# Mutating a nanobody against Agrobacterium RdoA

A lone tyrosine marks this site, sitting in a loop just past a run of glutamates and near a helix with a hydrophobic face. The target is the Ser/Thr protein kinase RdoA (MazF antagonist) from an unclassified Agrobacterium, possibly just one domain of it, and the binder is a 124-residue nanobody. All the structures and binding effects described here are computed, and none is measured.

Target sequence: MLTRMEKHVLRVLREHEAEEEKGYEDAFVVSLAQRGYVATSPYTKHESGFVSRVISITDAGRAALERSVGSPVHKPAVDSGESGDE

Starting nanobody: QVQLVESGGSLVQPGGSLRLSCAASGRTFSINAMGWFRQAPGKEREFVAAISLRSGRTNYADSAKGRFTLSRDNTKNTVYLQMNSLKPDDTAVYYCAATFFTSLRDREGDFAYWGQGTQVTVSS

Predicted structure:
């Protein structure tokens, strides 16, 4: 399940890859990367001393986002009453 | 949701100075960089400057280097663009932008949140 912020991160990355400074990684990016929805490059040291990595969306991330957008109003815990968790 | 509100846009003579402010409100814990873009009539929107709210590192477009200074006040969730030696070519609507990433690249796509803009006019 994608949170609102995770959907937002994936929407941004669907349009363009992004850059992230070493030591200042975003928690939503880390979570999405652990789930295979985002890929991260090795860190690169630039001439200015700036150290960063490139962040991009994966095919799995595109698919996960597409499932979320196709169901914009989803409330499974309220509407379903699933048998295992009643 | 993060809301960005720009202020400080005005009419100023060539050679003058102006300070723009952008205040962020809402879920500001989710933004890590802020910056400014501008759009002159009939032109594409272009990058001006960005600052990391975490490290304080800045990146300036060539047209801004040496004349503009971007700074932050994290206690107010506000960034300031000090613009000196203004030229007619600086006339534009200035947009504040913010992002989850600590990116300082000159790409609009990196920025998730945008203000509505403040007009800067440099004319005699």
């Amino acid at each position: 399940m994608l949170t609102r912020m995770e959907k937002h991160v994936l929407r941004v990355l669907r349009e363009h890859e992004a850059e992230e400074e070493k030591g200042y990684e975003d928690a939503f990016v880390v979570s999405l990367a652990q789930r295979g929805y985002v890929a991260t490059s090795p860190y690169t040291k630039h001439e200015s001393g700036f150290v960063s990595r490139v962040i991009s969306i994966t095919d799995a991330g595109r698919a996960a986002l597409e499932r979320s957008v196709g169901s914009p109003v989803h409330k499974p815990a309220v509407d379903s009453g699933e048998s295992g968790d009643e | 949701q993060v809301q960005l509100v720009e202020s400080g846009g005005s009419l100023v003579q060539p050679g003058g100075s102006l300070r723009l402010s952008c205040a962020a409100s809402g879920r500001t814990f989710s933004i890590n960089a802020m910056g400014w873009f501008r759009q002159a009539p009939g032109k594409e929107r272009e990058f001006v400057a960005a600052i990391s709210l975490r490290s304080g590192r800045t990146n300036y477009a060539d047209s801004a280097k040496g004349r503009f200074t971007l700074s932050r006040d994290n206690t107010k969730n506000t960034v300031y663009l000090q613009m000196n030696s203004l030229k007619p070519d600086d006339t534009a609507v200035y947009y504040c932008a913010a992002t989850f990433f600590t990116s300082l690249r000159d790409r609009e796509g990196d920025f998730a949140y945008w203000g509505q803009g403040t007009q800067v006019t440099v004319s005699s």

Numbering runs sequentially along each chain, with no antibody scheme. At the start, the binder's CDR2 faces that tyrosine, Tyr24, and the target's Glu21. CDR3 lies against the target's helix around Val9 and Val12 and its strand around Glu19. Every mutation is in the binder, and each design is compared with the reference, the best design so far.

## Design 1

Asn32→His + Leu104→Gly + Gly109→Val comes out as a predicted loss. The original residues only graze the target: Asn32 in CDR1 at Asp26, and in CDR3, Leu104 at Glu19 and Gly109 at Val12 and His16. The variant has no reliable pose, which such faint contacts do not explain. Moving a glycine within CDR3 may change the loop's shape.

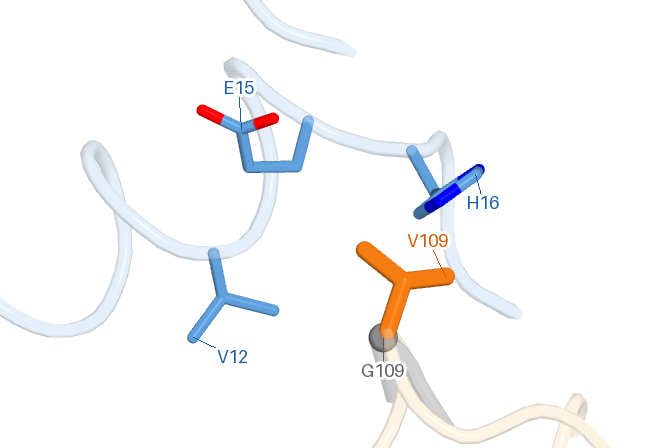
Gly109→Val laid onto the earlier pose near the target's Val12, Glu15 and His16, with the old side chain gray, the new one orange and target residues blue. In every panel, a dashed line is a polar contact in that particular model; a bond that most other predictions lack is treated as absent in the text.

## Design 2

With Thr102→Gly + Arg105→Lys, predicted binding suffers badly. In the reference, Thr102 hydrogen-bonds to the target's Glu21 backbone and rests on Tyr24, while Arg105 bonds to the Glu17 backbone and lies along Ala18 and Glu19. Glycine removes a side chain and lysine has fewer hydrogen-bond donors, so either could be why the model no longer settles on a pose.

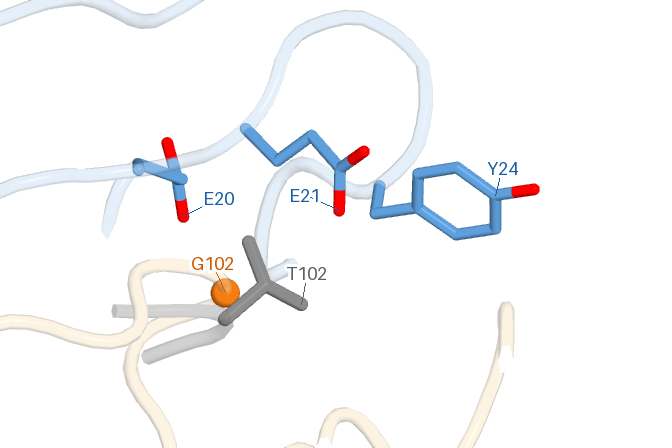
Thr102→Gly laid onto the earlier pose, with the target's Glu20, Glu21 and Tyr24.

## Design 3

Variant Phe100→Tyr + Phe101→Asp gives a predicted affinity gain and becomes the reference. Previously Phe100 lay on the target's Met5, His8 and Val9, and Phe101 filled a hydrophobic patch made of Val12, Leu13, Ala18, Val29 and Ile55. Now the pose shifts. Tyr100 takes over Val12 and Ala18 and hydrogen-bonds to Asp26, while Asp101 touches Ala18 and bonds to the Glu19 backbone.

The binder's Phe29 also reaches Met5 and His8, and Ser52 gains a bond to Glu21 as Thr102 loses its bond to that residue's backbone. One ring seems to suffice for the patch, freeing its neighbour to engage the strand, though the credit cannot be divided between the mutations.

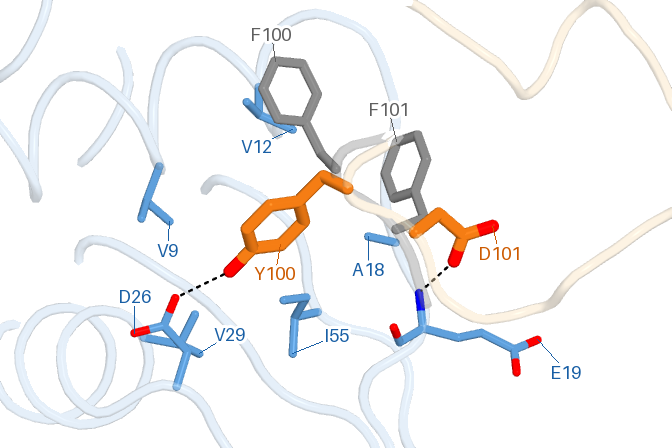
Phe100→Tyr + Phe101→Asp, with the old binder laid onto the new pose, among the target's Val9, Val12, Ala18, Glu19, Asp26, Val29 and Ile55.

## Design 4

For Thr102→Ser, the computed verdict is a loss. Serine keeps the main-chain pairing with the target's Glu19, but drops threonine's additional bond to that backbone and its packing on Glu21. The binder's Arg54 also lets go of the Glu25 backbone, and Tyr100 leaves Ala18. In this pose, threonine's methyl group may help seat the loop.

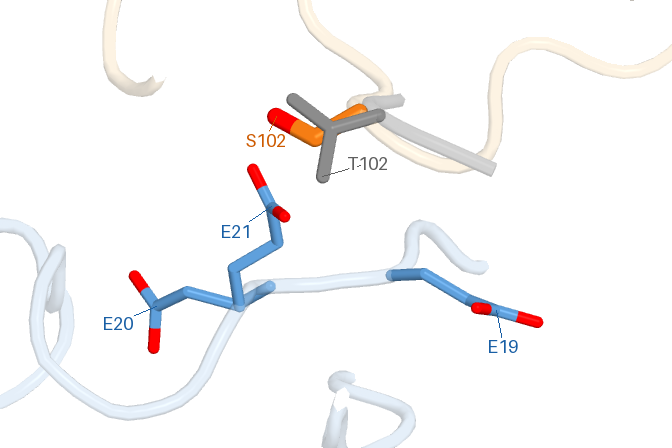
Thr102→Ser beside the target's Glu19, Glu20 and Glu21.

## Design 5

With Ala33→Gly, modelled binding suffers severely, and no dependable pose emerges. This CDR1 alanine has no consistent contact with the target, so the interface offers no explanation. Glycine might loosen the base of the loop.

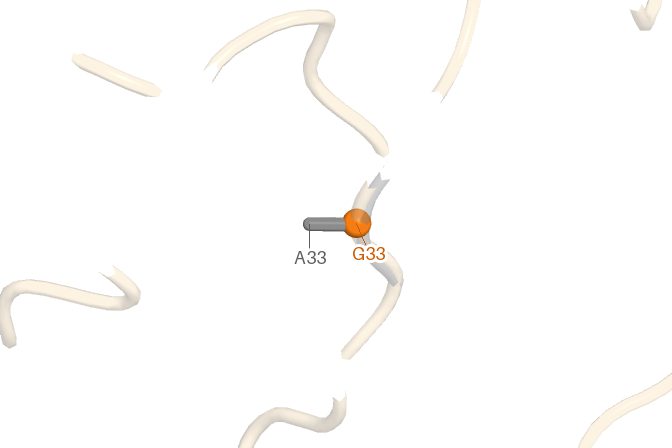
Ala33→Gly laid onto the earlier pose, with no target residue close enough to draw.

## Design 6

Variant Arg54→Ser gives a large predicted affinity loss. In this reference, the CDR2 arginine lies on the target's Tyr24 and hydrogen-bonds to the backbone of Tyr24 and Glu25. The variant cannot be placed with confidence, perhaps because serine is too short to make the bonds this particular pose relies on.

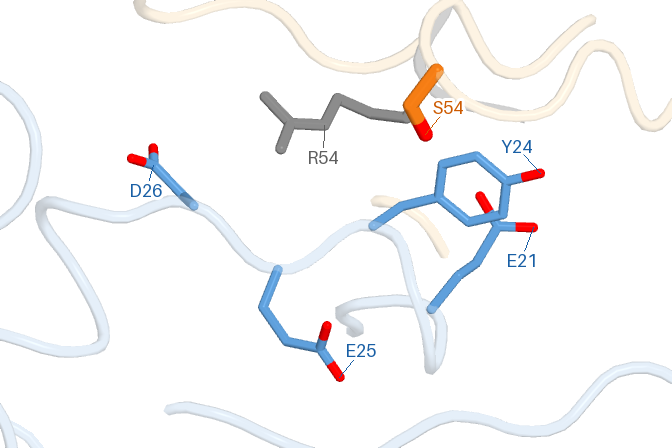
Arg54→Ser laid onto the earlier pose, with the target's Glu21, Tyr24, Glu25 and Asp26.

## Design 7

Asp101→Tyr comes out as a heavy predicted loss. Asp101 fits against the target's Ala18 and bonds to the Glu19 backbone, whereas tyrosine leaves the pose unresolved. The starting design accommodates a ring here, but in a different pose. With Tyr100 now on the hydrophobic patch, a second ring may have nowhere to go.

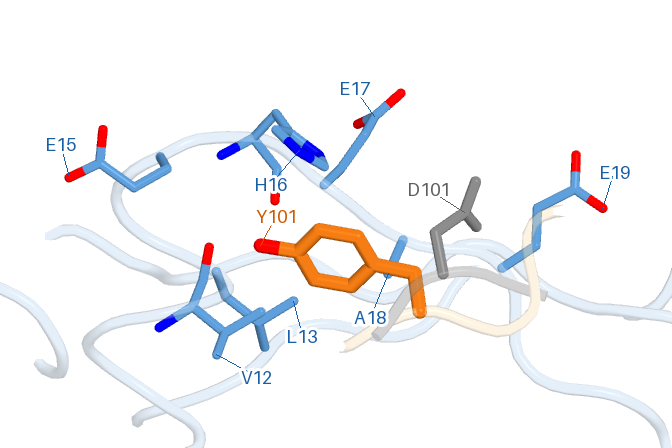
Asp101→Tyr laid onto the earlier pose, with the target's Val12, Leu13 and Glu15 through Glu19.

## Design 8

With Arg27→Asn + Ser52→Tyr + Ser55→Asp, predicted binding falls sharply, with no convincing pose. Changing Arg27 removes a like charge near the target's Arg4, but also takes away the side chain at a residue bonded to His8. Both serines hydrogen-bond to the target's Glu21, where tyrosine could crowd and aspartate could repel. Any of these might contribute.

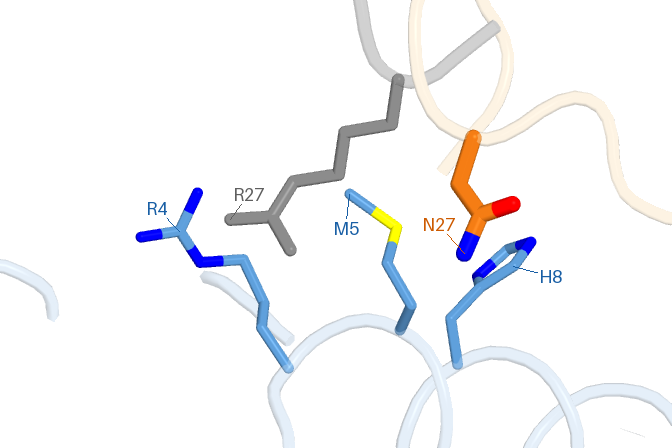
Arg27→Asn near the target's Arg4, Met5 and His8.

## Design 9

Variant Ser52→Thr + Thr102→Ser + Gly109→Asp gives a predicted affinity gain, and all three mutations carry forward. The pose shifts again. Thr52 packs against the target's Glu21 where serine had hydrogen-bonded. Ser102 keeps threonine's contacts and adds a bond to the Glu19 side chain, and Asp109 only brushes His8 and Val12.

Elsewhere in the binder, Arg57 gains a salt bridge to Glu19, the Ser55 backbone bonds to Glu21, and Tyr100 bonds to the Val9 backbone. Arg27 moves away from Arg4, and Phe29 leaves the helix. Thr102→Ser alone was a predicted loss, so its effect appears to depend on its partners and the pose.

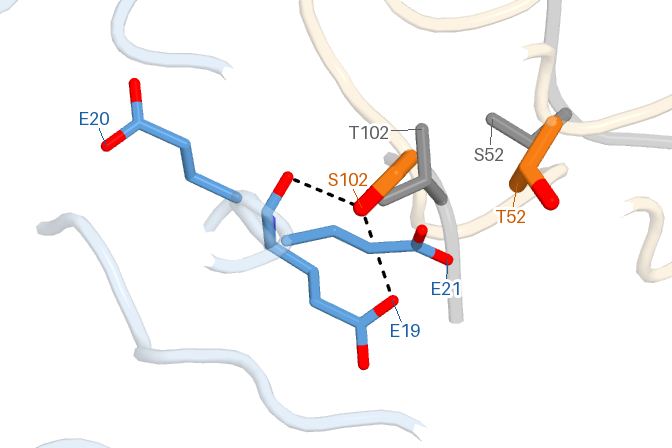
Thr102→Ser + Ser52→Thr with the target's Glu19, Glu20 and Glu21.

## Design 10

For Arg54→Ser on this new background, the computed verdict is neutral, and the reference stands. Here arginine only rests on the target's Tyr24. Serine keeps that contact and both touches and hydrogen-bonds to Glu21, while Ser102 loses its bond to the Glu19 side chain. The contrast with design 6 suggests that arginine matters less once it no longer holds the backbone at Tyr24 and Glu25.

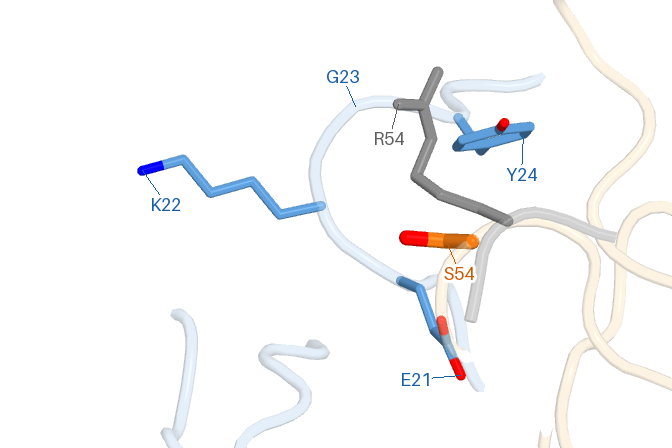
Arg54→Ser with the target's Glu21, Lys22, Gly23 and Tyr24.

## Design 11

With Asn32→Ser + Phe111→Leu, modelled binding suffers greatly, and the pose becomes uncertain. Asn32 had leaned on the target's Tyr24, and Phe111 had scarcely reached His8. These contacts seem too modest to explain the drop, though Phe111 may support CDR3 from within.

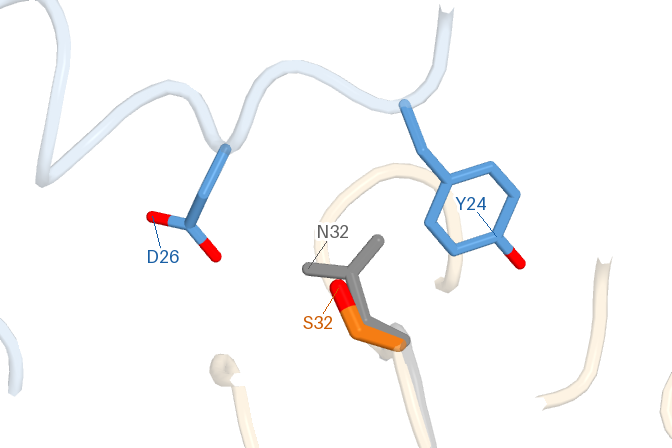
Asn32→Ser laid onto the earlier pose, with the target's Tyr24 and Asp26.

## Design 12

Variant Arg54→Asp gives a steep predicted affinity loss and no trustworthy pose to replace arginine's packing on the target's Tyr24. Since serine is tolerated on this same reference, shortening the side chain is unlikely to be the whole cause. More probably, a carboxylate is repelled by the target's nearby Glu21.

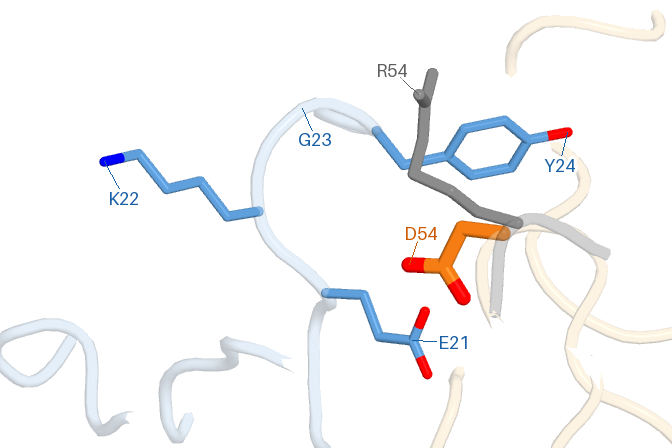
Arg54→Asp laid onto the earlier pose, with the target's Glu21, Lys22, Gly23 and Tyr24.

## Design 13

Leu53→Val + Arg57→Val comes out as a large predicted loss, without a settled pose. Leu53 hardly meets the target's Tyr24, but Arg57 forms salt bridges with Glu19 and Glu21 and lies on Phe50. Valine has neither the charge nor the reach for that, making position 57 the likelier cause, though it is not tested alone.

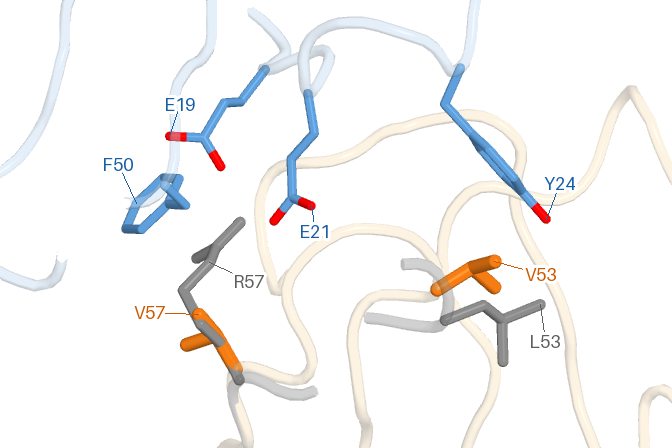
Arg57→Val + Leu53→Val laid onto the earlier pose, with the target's Glu19, Glu21, Tyr24 and Phe50.

## Design 14

With Tyr100→Val + Asp101→Met + Ser102→Arg, predicted binding suffers badly, and no clear pose is found. This replaces the ring on the target's Val9, Ala18, Asp26 and Val29, along with both small polar residues bonded to Glu19. Arginine might seem suited to an acidic strand, but it is probably too bulky where the backbones pair.

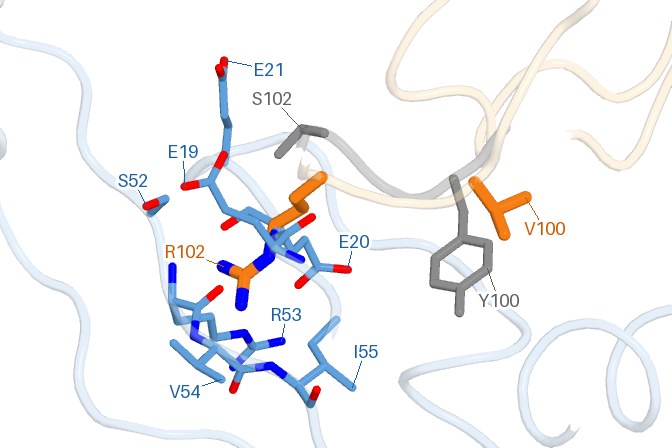
Tyr100→Val + Ser102→Arg laid onto the earlier pose, with the target's Glu19 through Glu21 and its Ser52 through Ile55.

## Design 15

Variant Ser102→Asn gives a large predicted affinity loss. Asparagine preserves the main-chain pairing with the target's Glu19 and packs on Glu19 and Glu21, but serine's other hydrogen bonds to Glu19 disappear. The binder's Arg107 also comes off His16. A compact hydroxyl apparently fits here in a way the longer amide cannot.

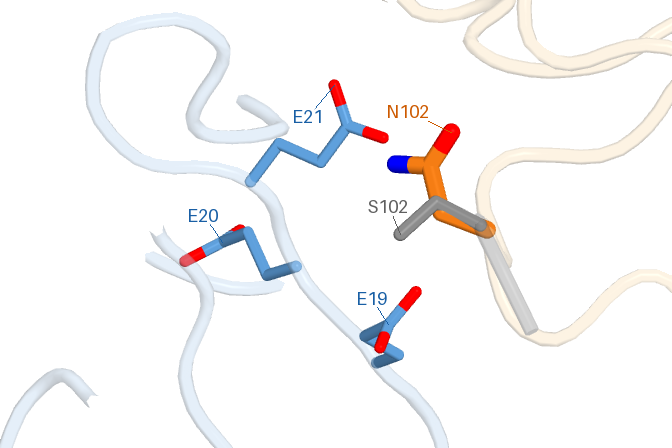
Ser102→Asn beside the target's Glu19, Glu20 and Glu21.

## Design 16

For Tyr100→Ala + Tyr113→Asp, the computed verdict is a heavy loss, with the pose left undetermined. Tyr100 had covered the patch around the target's Val9 and Val29, and Tyr113 had rested on Met5. Removing both rings probably leaves too little nonpolar surface against the helix.

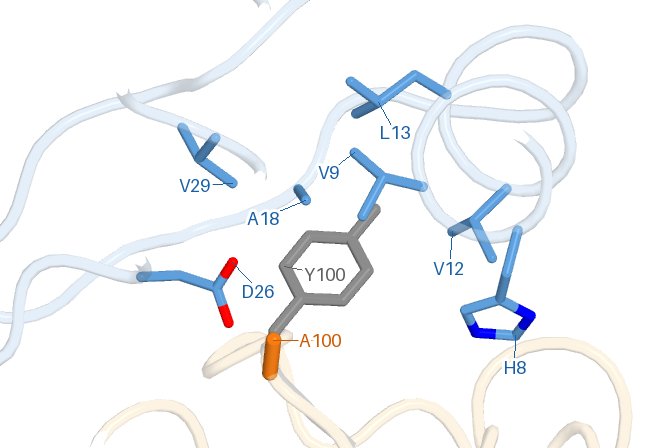
Tyr100→Ala laid onto the earlier pose, among the target's His8, Val9, Val12, Leu13, Ala18, Asp26 and Val29.

## Design 17

With Tyr100→Arg + Asp101→Tyr + Ser103→Asp, modelled binding drops steeply. The binder adopts a different pose, in which Arg100 and Tyr101 merely skim the target's Glu19 and Asp103 skims Phe50. Position 100 leaves the hydrophobic patch, and 101 and 103 lose their bonds to the Glu19 backbone. A charge on the patch and an extra acid beside the glutamates are both plausible causes.

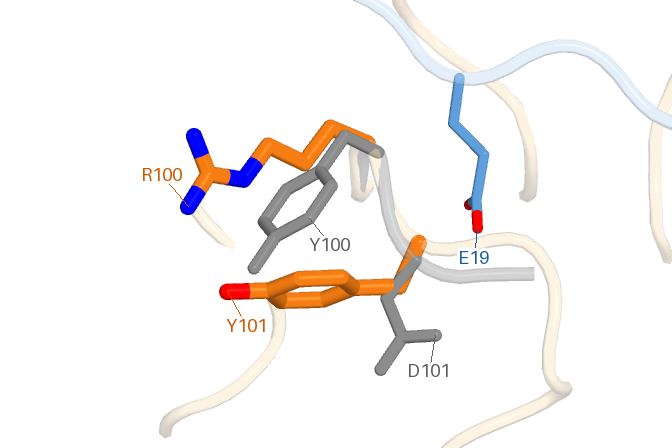
Tyr100→Arg + Asp101→Tyr, with the old binder laid onto the new pose, near the target's Glu19.

## Design 18

Variant Tyr100→Phe gives a large predicted affinity gain and becomes the reference. The hydrogen bond to the target's Val9 backbone goes, but the ring keeps Val9, Ala18, Asp26 and Val29 and adds His8, Val12 and Leu13. The binder's Arg107 also gains contact with Glu15. Without a hydroxyl to accommodate, the ring presumably settles more fully into the patch. This restores the starting residue, so the tyrosine of design 3 is not needed in this setting.

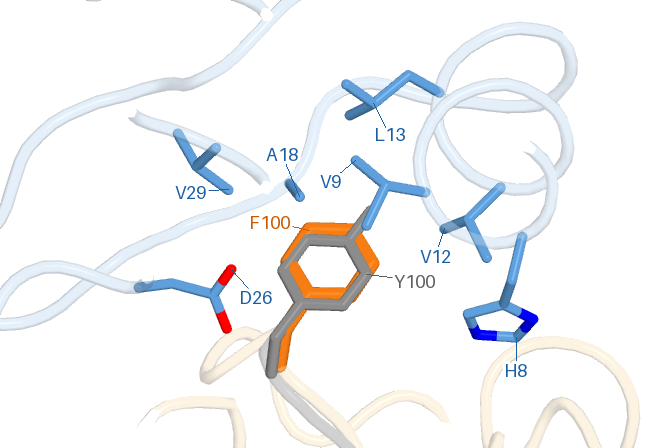
Tyr100→Phe among the target's His8, Val9, Val12, Leu13, Ala18, Asp26 and Val29.

## What the target wants

Design 18 is the best overall, with a confidently modelled interface and predicted binding far better than at the start. Its net mutations are Ser52→Thr + Phe101→Asp + Thr102→Ser + Gly109→Asp.

Final nanobody: QVQLVESGGSLVQPGGSLRLSCAASGRTFSINAMGWFRQAPGKEREFVAAITLRSGRTNYADSAKGRFTLSRDNTKNTVYLQMNSLKPDDTAVYYCAATFDSSLRDREDDFAYWGQGTQVTVSS

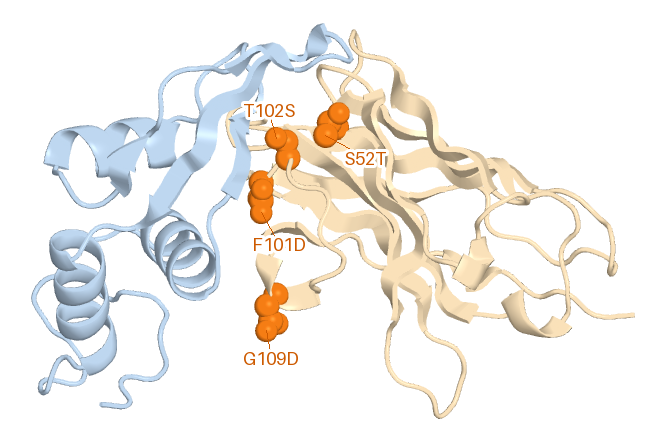
The final complex, with the target pale blue, the binder pale orange and side chains that differ from the start as orange spheres.

The predictions favor a nonpolar aromatic ring at binder position 100, filling the target's patch around Val9, Val12, Leu13, Ala18 and Val29. After it, they favor small polar residues, Asp101, Ser102 and Ser103, which hydrogen-bond to the target's Glu19 backbone. Farther along CDR3, Arg105, Arg107 and Asp110 gather around the target's His16, while Ala112 and Tyr113 cover Met5.

In CDR2, the predictions favor small hydroxyl side chains at 52 and 55 for the target's Glu21, and Arg57 to bridge Glu19 and Glu21. Position 54 accepts arginine or, in the later pose, serine.

They disfavor an acid at 54, a ring at 101 once position 100 holds the patch, and glycine or longer side chains at 102, although only asparagine among those is tested alone. Glycine at 33 also fares poorly despite having no steady target contact. Because the same mutation can fare differently after the pose shifts, each preference is best rechecked on the current reference.